Student: The target is a helix-turn-helix domain-containing protein, with this sequence: MVTLLTEVNTKMAEINTQILSSFIDKAPRTETPQQRFDAHYITTQEIMEMVDVTRPTVIAKLKHRFPTIKIGNTFFWERTDEILNYLRAWDLLRQQGE

The starting binder is a nanobody: QVQLQQSGGGLVQAGGSLRLSCAASGRTKGILSMGWFRQAPGKEREFVGGISWFSDYTTYADSVRGRFTISRDDAKATVYLQMNSLKPEDTAVYYCATSRFSGGLDREDLYDIWGQGTQVTVSS

This is the structural model for those sequences.
């Protein structure tokens, strides 16, 4: 009775460890959720800080030019080369037009 | 205009440590991150590590993870690269660079302003 229960508990611990290890090995070990989000998306707040403009200005500039993601009151976009190049051009022109 | 001034390179024996500095001067508004890159003679420039102060994280290339650490001193507008357990293959010219973006820290093409480079030589 006790020996059999001990063997079952040992097997279950080994199975749980194996399941956890398999899940951990599939996930990026060095990436945090923040890093994963930043790799794929850019928010209104990042653009406001980068270009030094207000939130309505960011929305007016981008909403009808790029597919926009809205969750509640938060706007963000996929971080594509197209949008990043657009943002760099926009910021450069603003600095020259000062 | 932003300018980056690097310091702290030199010659060190394998297993040793060096600390590189990258001091920013001028207008830093709109700069959200900084990266460290290195280039050995005849090789492509490669990413070493980066820091985003907008998103408050650091990231490192696998070849230096656990040995190199990036830190920032906001008061001095300076970013540091602490290099420990140095190996001869770490020998390169090291560059710091700044980016207007918080994502894609390993993408060299997203960095606009580059430091002048500093030589790190690790002898056997």

How does it sit on the target?

Tutor: All the structures and binding effects here come from computation rather than measurement. Numbering is sequential along each chain, with no antibody scheme.

In the binder's CDR3 loop, Phe101 nestles among target Ile42, Met50, Leu84, Leu87 and Arg88, while binder Arg100 and Arg107 form salt bridges to target Asp91 and Asp81. From CDR1 and CDR2, Leu32 and Phe54 lie against the target helix carrying Glu46 and Glu49, and Lys29 pairs with target Asp52.

Student: What does the candidate p.Ser55Arg/p.Asp112Glu do?

Tutor: It is predicted to strengthen binding. In CDR2, Ser55 hydrogen-bonds to target Asp38, whereas Arg55 lies against it and forms a salt bridge, still touching target Gln34. In CDR3, Asp112 has no steady partner, but the longer Glu112 reaches target Arg88. Either new charge pair could explain the gain. This becomes the working design, on which further mutations are made.

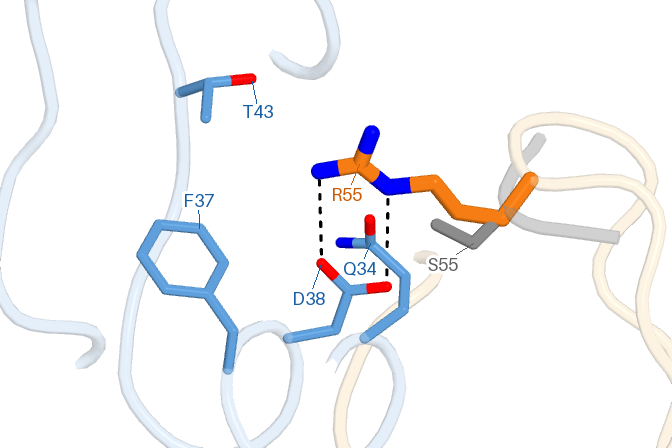
The p.Ser55Arg site, with the old side chain gray, the new one orange and target Gln34, Phe37, Asp38 and Thr43 blue. In every panel, a dashed line is a polar contact in that particular model; the text counts only contacts that most of the models share.

Student: How about p.Gly30Ser/p.Arg100Phe?

Tutor: Binding is predicted to weaken greatly. Binder Gly30 only grazes target Glu49 and Met50, while Arg100 touches Met50 and Arg88 and pairs with Asp91. The candidate cannot be placed reliably, so its contacts are unknown. Phenylalanine cannot form that salt bridge, though losing glycine's flexibility may matter too.

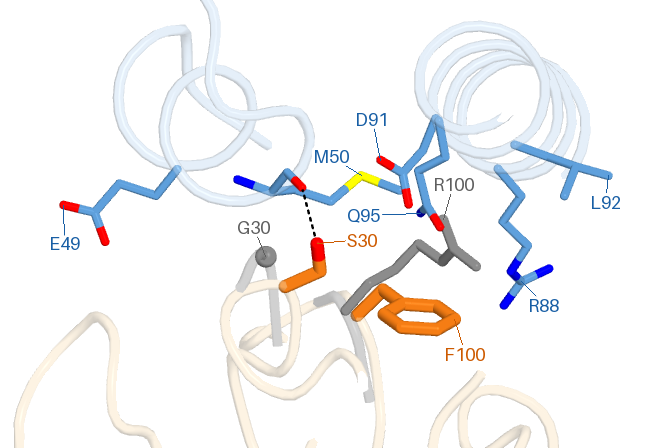
The p.Gly30Ser/p.Arg100Phe sites, with target residues including Glu49, Met50, Arg88 and Asp91.

Student: And p.Ser102Tyr/p.Leu110Ile?

Tutor: This pair is predicted to weaken binding. Binder Tyr102 keeps serine's backbone hydrogen bond to target Glu46 and adds contacts with Thr43 and Gln45, while position 110 stays marginal. Elsewhere, binder Lys29 loses target Asp52 and Leu32 loses Glu46. The ring may gain its contacts at CDR1's expense.

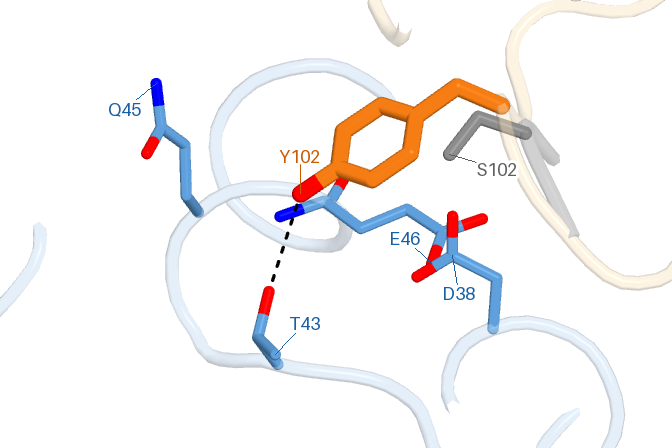
The p.Ser102Tyr mutation beside target Asp38, Thr43, Gln45 and Glu46.

Student: What happens with p.Arg100Lys/p.Gly104Leu?

Tutor: These CDR3 mutations are predicted to strengthen binding. Lys100 keeps the contact with target Met50 and the salt bridge to Asp91, without arginine's close approach to the positive target Arg88. Gly104 hardly reaches the target, whereas Leu104 rests against its Ala39 and Arg79. Binder Leu110 also settles against target Leu84. Less repulsion, better packing or both may be responsible, and both mutations join the working design.

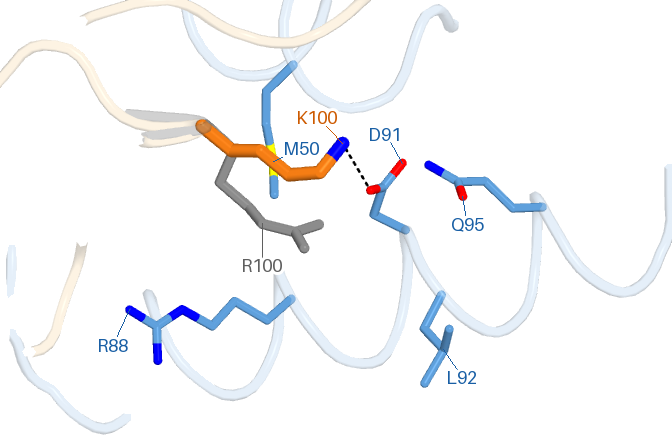
The p.Arg100Lys mutation with target Met50, Arg88, Asp91, Leu92 and Gln95.

Student: How does p.Lys29Arg/p.Leu110Ile compare?

Tutor: Weaker binding is predicted. Binder Arg29 still touches target Asp52 but lacks lysine's salt bridge, and Ile110 gives up leucine's packing against target Leu84. The backbone hydrogen bond between binder Thr58 and target Gln35 also goes. Keeping charge or hydrophobicity does not guarantee keeping the geometry.

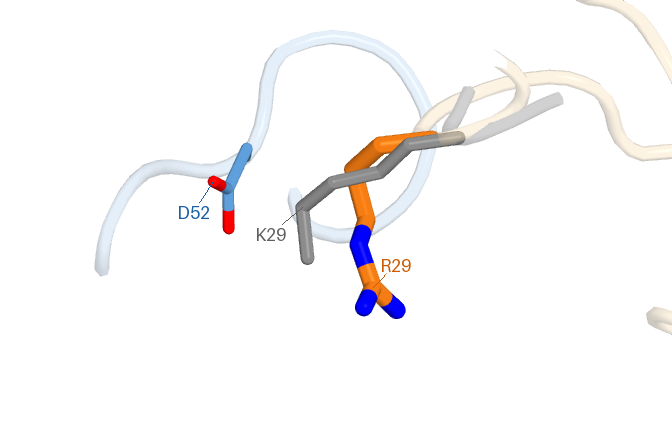
The p.Lys29Arg mutation next to target Asp52.

Student: What about p.Thr59Leu/p.Phe101Trp?

Tutor: It is predicted to weaken binding sharply. Binder position 59 only skims the target with either residue. Trp101 occupies phenylalanine's hydrophobic patch but loses target Arg88, and binder Leu110 comes off Leu84. The larger ring may fit poorly, although its effect is not isolated.

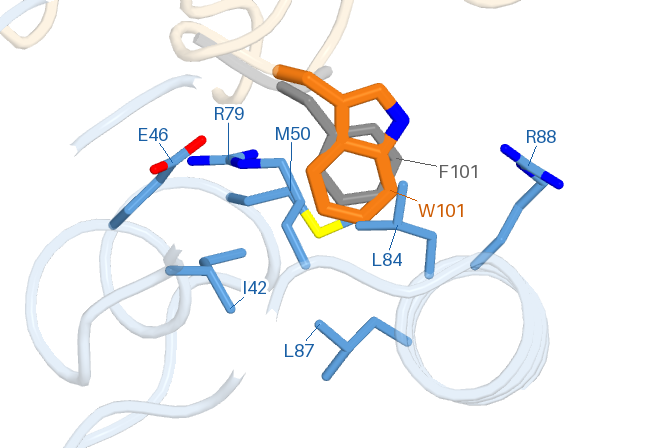
The p.Phe101Trp mutation among target residues including Ile42, Met50, Leu84, Leu87 and Arg88.

Student: And p.Phe54Asn/p.Leu110Val?

Tutor: Predicted binding is far weaker, and no dependable arrangement emerges. In the working design, Phe54 covers target Gln45, Glu46 and Glu49, and Leu110 meets target Leu84. Both replacements are smaller, so lost packing at either site is a plausible cause.

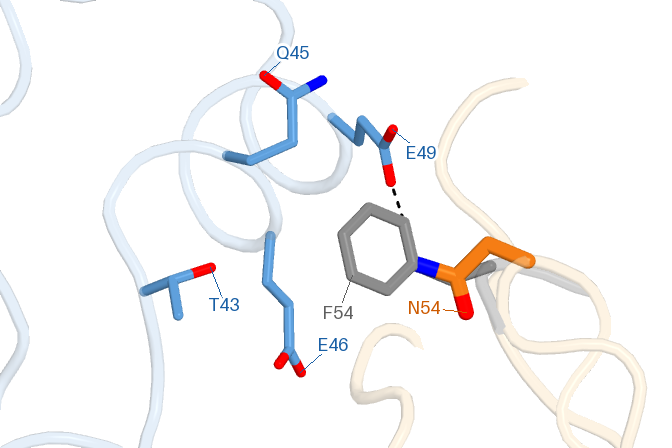
The p.Phe54Asn site with target Thr43, Gln45, Glu46 and Glu49.

Student: What comes of p.Arg27Asn/p.Arg55Phe?

Tutor: Together they are predicted to weaken binding greatly. Beforehand, binder Arg27 hydrogen-bonds to target Gln95, and Arg55 pairs with target Asp38. The new complex is too uncertain to read. Removing positive charges probably suits this acidic surface poorly, but neither mutation can be singled out.

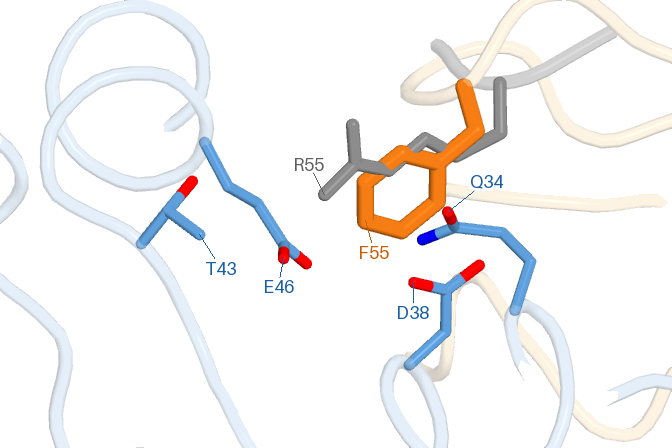
The p.Arg55Phe site with target Gln34, Asp38, Thr43 and Glu46.

Student: How does p.Leu32Trp/p.Arg107Lys fare?

Tutor: Much weaker binding is predicted, again without a trustworthy placement. Binder Leu32 fits against target Glu46, Glu49 and Met50, and Arg107 pairs with target Asp81. Tryptophan may be too bulky for the former site, or lysine may miss the salt bridge at the latter.

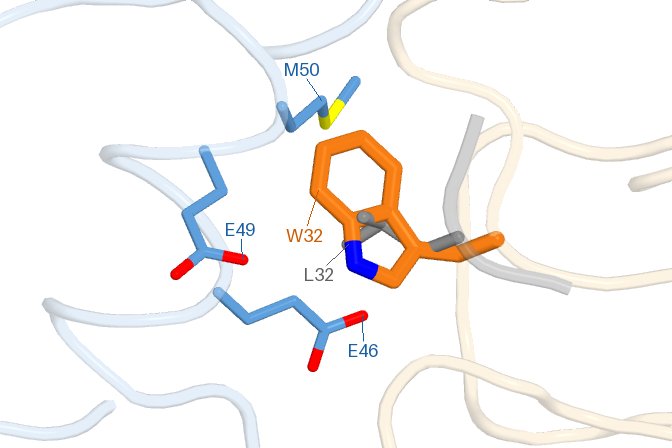
The p.Leu32Trp site with target Glu46, Glu49 and Met50.

Student: What about p.Tyr57Phe/p.Leu104Met?

Tutor: This candidate is predicted to weaken binding. Binder Met104 touches the same target residues as leucine. Phe57 stays against target Gln35, but without tyrosine's hydroxyl it loses the hydrogen bond to Asp38. Binder Thr58 loses its bond to Gln35 too. That points toward position 57 without clearing methionine.

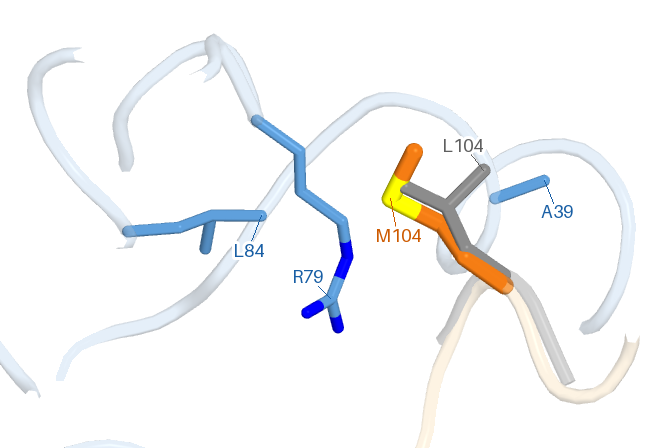
The p.Leu104Met mutation beside target Ala39, Arg79 and Leu84.

Student: And p.Lys100Ser/p.Asp109Gln?

Tutor: Binding is predicted to weaken substantially. Binder Ser100 still touches target Met50 but cannot form the salt bridge to Asp91, and Gln109 loses aspartate's backbone hydrogen bond to target Arg88. Binder Thr58, Arg107 and Leu110 also lose contacts. Both candidates with an uncharged residue at 100 fare badly, suggesting the charge matters, though each carries another mutation.

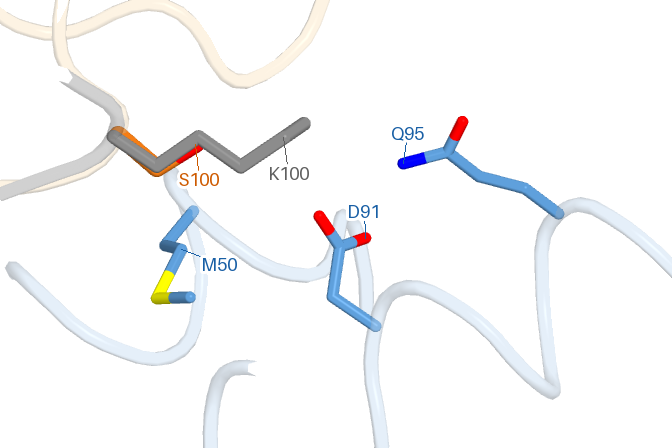
The p.Lys100Ser mutation with target Met50, Asp91 and Gln95.

Student: What is the effect of p.Arg27Lys/p.Gly103Ser?

Tutor: It is predicted to weaken binding. Binder Lys27 loses arginine's hydrogen bond to target Gln95. Where Gly103 only brushes the surface, Ser103 hydrogen-bonds to the backbone of target Asp38 and Ala39. However, binder Tyr57 and Thr58 lose their hydrogen bonds, and Leu32 loses target Glu49. The new bonds apparently do not cover these losses.

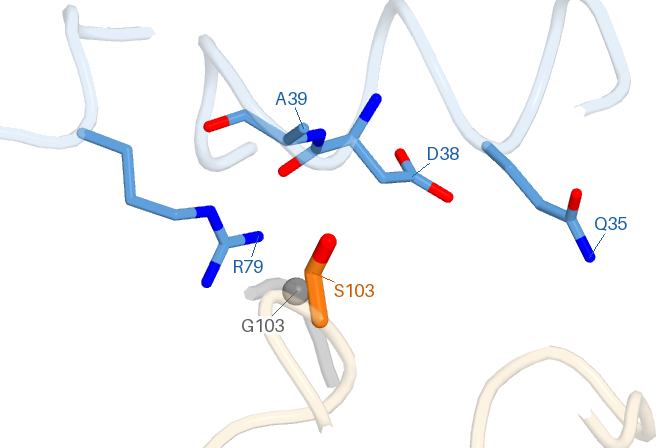
The p.Gly103Ser mutation near target Gln35, Asp38, Ala39 and Arg79.

Student: And p.Gly103Tyr alone?

Tutor: That is predicted to weaken binding greatly. Tyr103 presses against target Asp38 and Arg79, while binder Tyr57 loses its bond to Asp38, Arg55 leaves target Gln34 and Leu32 leaves target Glu46. Both replacements for glycine come with disturbed contacts elsewhere, so there seems to be little room for a side chain.

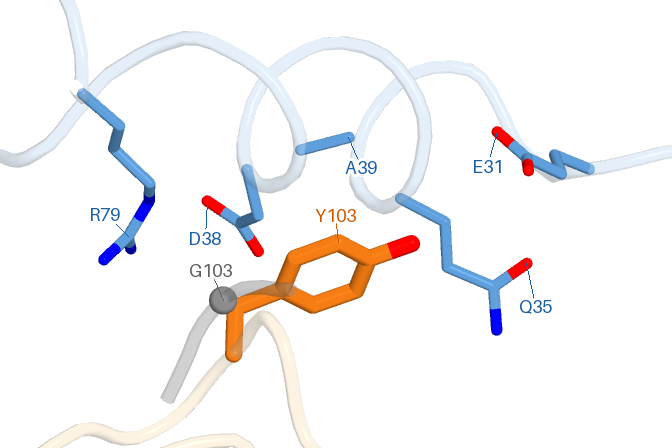
The p.Gly103Tyr mutation near target Glu31, Gln35, Asp38, Ala39 and Arg79.

Student: How about p.Leu32Phe/p.Leu104Ile?

Tutor: The prediction is much weaker binding, with no clear docking arrangement. The working design has Leu32 against the target's Glu46 helix and Leu104 against target Ala39 and Arg79. As with tryptophan, a ring at 32 may fit badly, but isoleucine's branching near the backbone could also disturb CDR3.

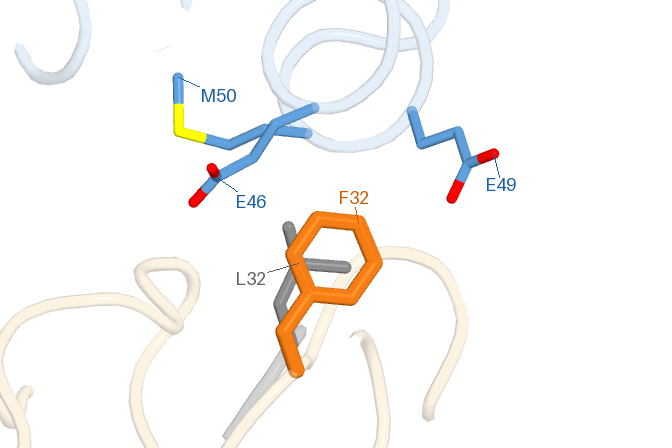
The p.Leu32Phe site with target Glu46, Glu49 and Met50.

Student: What does p.Tyr57Leu do?

Tutor: It is predicted to weaken binding. Like phenylalanine, leucine keeps contact with target Gln35 but cannot hydrogen-bond to Asp38, and binder Thr58 again loses its backbone bond. With no accompanying mutation, this better supports the inference that tyrosine's hydroxyl is useful.

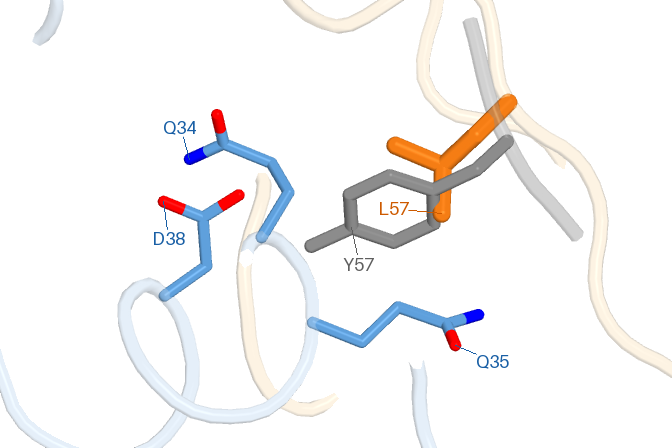
The p.Tyr57Leu mutation beside target Gln34, Gln35 and Asp38.

Student: And p.Ser99Asn?

Tutor: This mutation is predicted to strengthen binding, and it enters the working design. Neither residue at this CDR3 position makes steady contact with the target, so the contacts do not explain the gain.

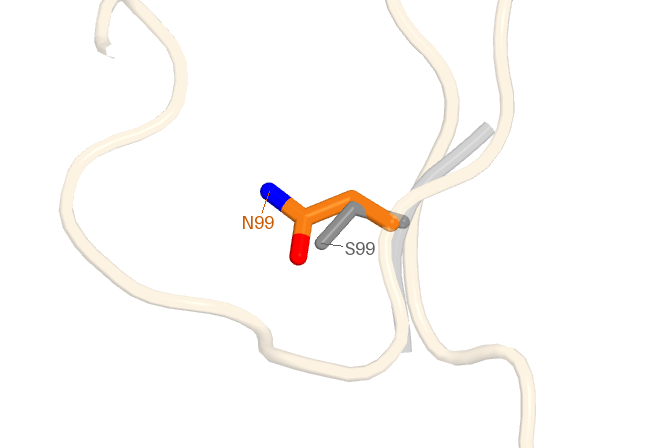
The p.Ser99Asn mutation, with no target residue near enough to draw.

Student: What happens with p.Ser102Asp?

Tutor: Binding is predicted to weaken sharply. Binder Asp102 keeps the backbone hydrogen bond to target Glu46 and adds one to Arg79, but puts a negative charge beside target Asp38 and Glu46. Among other shifts, binder Arg55 gains a salt bridge to Glu46 while nearing the positive Arg79, and Tyr57 loses its bond to Asp38. Repulsion probably outweighs the added bonds.

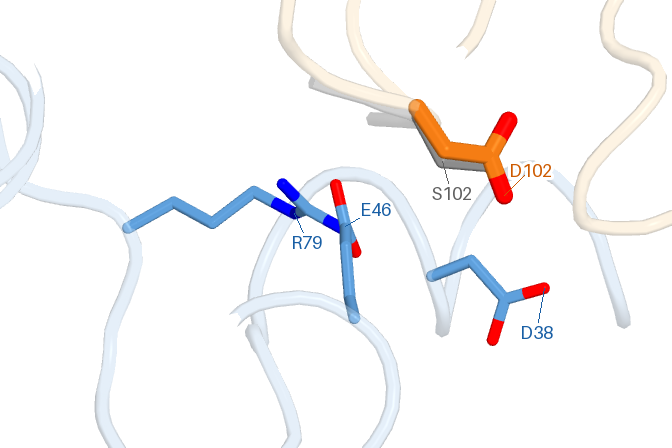
The p.Ser102Asp mutation among target Asp38, Glu46 and Arg79.

Student: How does p.Asp56Asn compare?

Tutor: Predicted binding is essentially unchanged, so the working design keeps Asp56. Neither residue at this CDR2 position engages the target steadily. A salt bridge between binder Arg27 and target Glu98 disappears, at no evident cost.

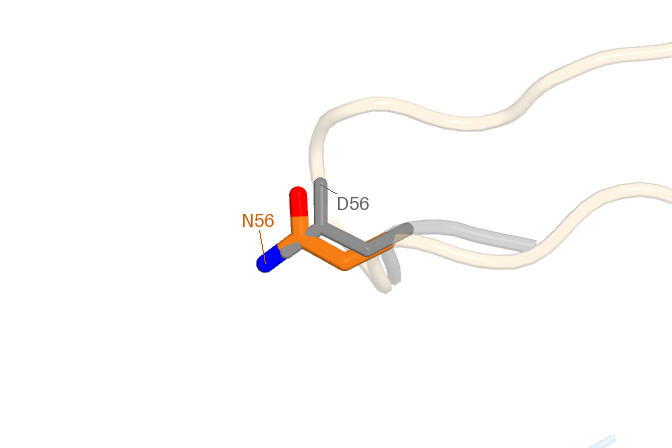
The p.Asp56Asn mutation, with no target residue close enough to show.

Student: And p.Leu32Asp?

Tutor: It is predicted to weaken binding greatly, leaving the binder's position unresolved. Leucine supplies a nonpolar surface against target Glu46, Glu49 and Met50. Aspartate would probably lose that packing and be repelled by the glutamates.

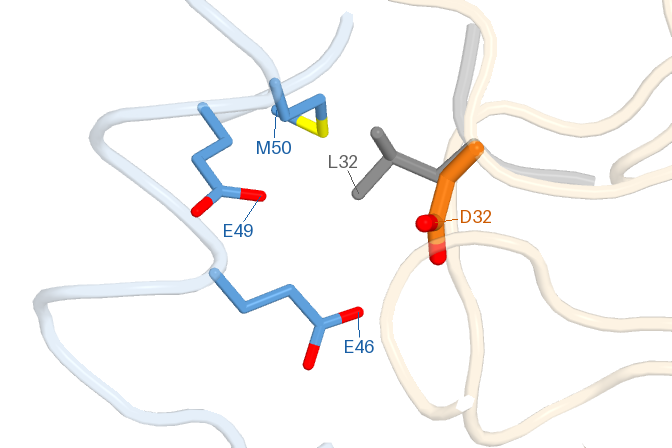
The p.Leu32Asp site with target Glu46, Glu49 and Met50.

Student: Which design comes out best overall?

Tutor: The one carrying p.Ser55Arg/p.Ser99Asn/p.Arg100Lys/p.Gly104Leu/p.Asp112Glu. It is predicted to bind far more strongly than the starting design, with moderate confidence in the modelled interface.

Its sequence is: QVQLQQSGGGLVQAGGSLRLSCAASGRTKGILSMGWFRQAPGKEREFVGGISWFRDYTTYADSVRGRFTISRDDAKATVYLQMNSLKPEDTAVYYCATNKFSGLLDREDLYEIWGQGTQVTVSS

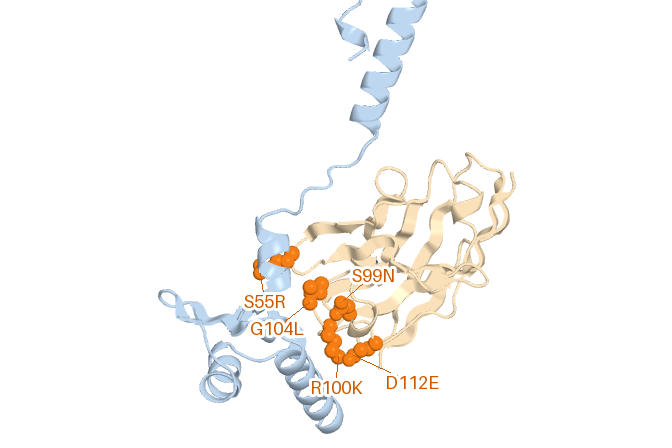
The whole final complex, with the target pale blue, the binder pale orange and side chains that differ from the start as orange spheres.

Student: So what does this target want from a binder?

Tutor: The predictions favor well-fitted hydrophobic side chains surrounded by complementary charges. On the binder, Phe101 covers the patch around target Met50 and Leu84, Leu32 and Phe54 lie along the Glu46 helix, and Leu104 and Leu110 extend the packing. Positive Arg55, Lys100 and Arg107 meet target Asp38, Asp91 and Asp81 respectively, and negative Glu112 meets target Arg88. Many of these preferences rest on paired mutations, so their individual weights are uncertain.

Single mutations give the clearest support to binder Leu32, Tyr57 with its hydrogen bond to target Asp38, a small neutral Ser102, Gly103 and, for unexplained reasons, Asn99. The predictions disfavor acidic residues at binder positions 32 and 102, and candidates with rings at 32, 102 or 103 or a larger ring at 101. They also disfavor candidates that drop the positive charges facing the target's aspartates, or that add a local contact while giving up established ones elsewhere.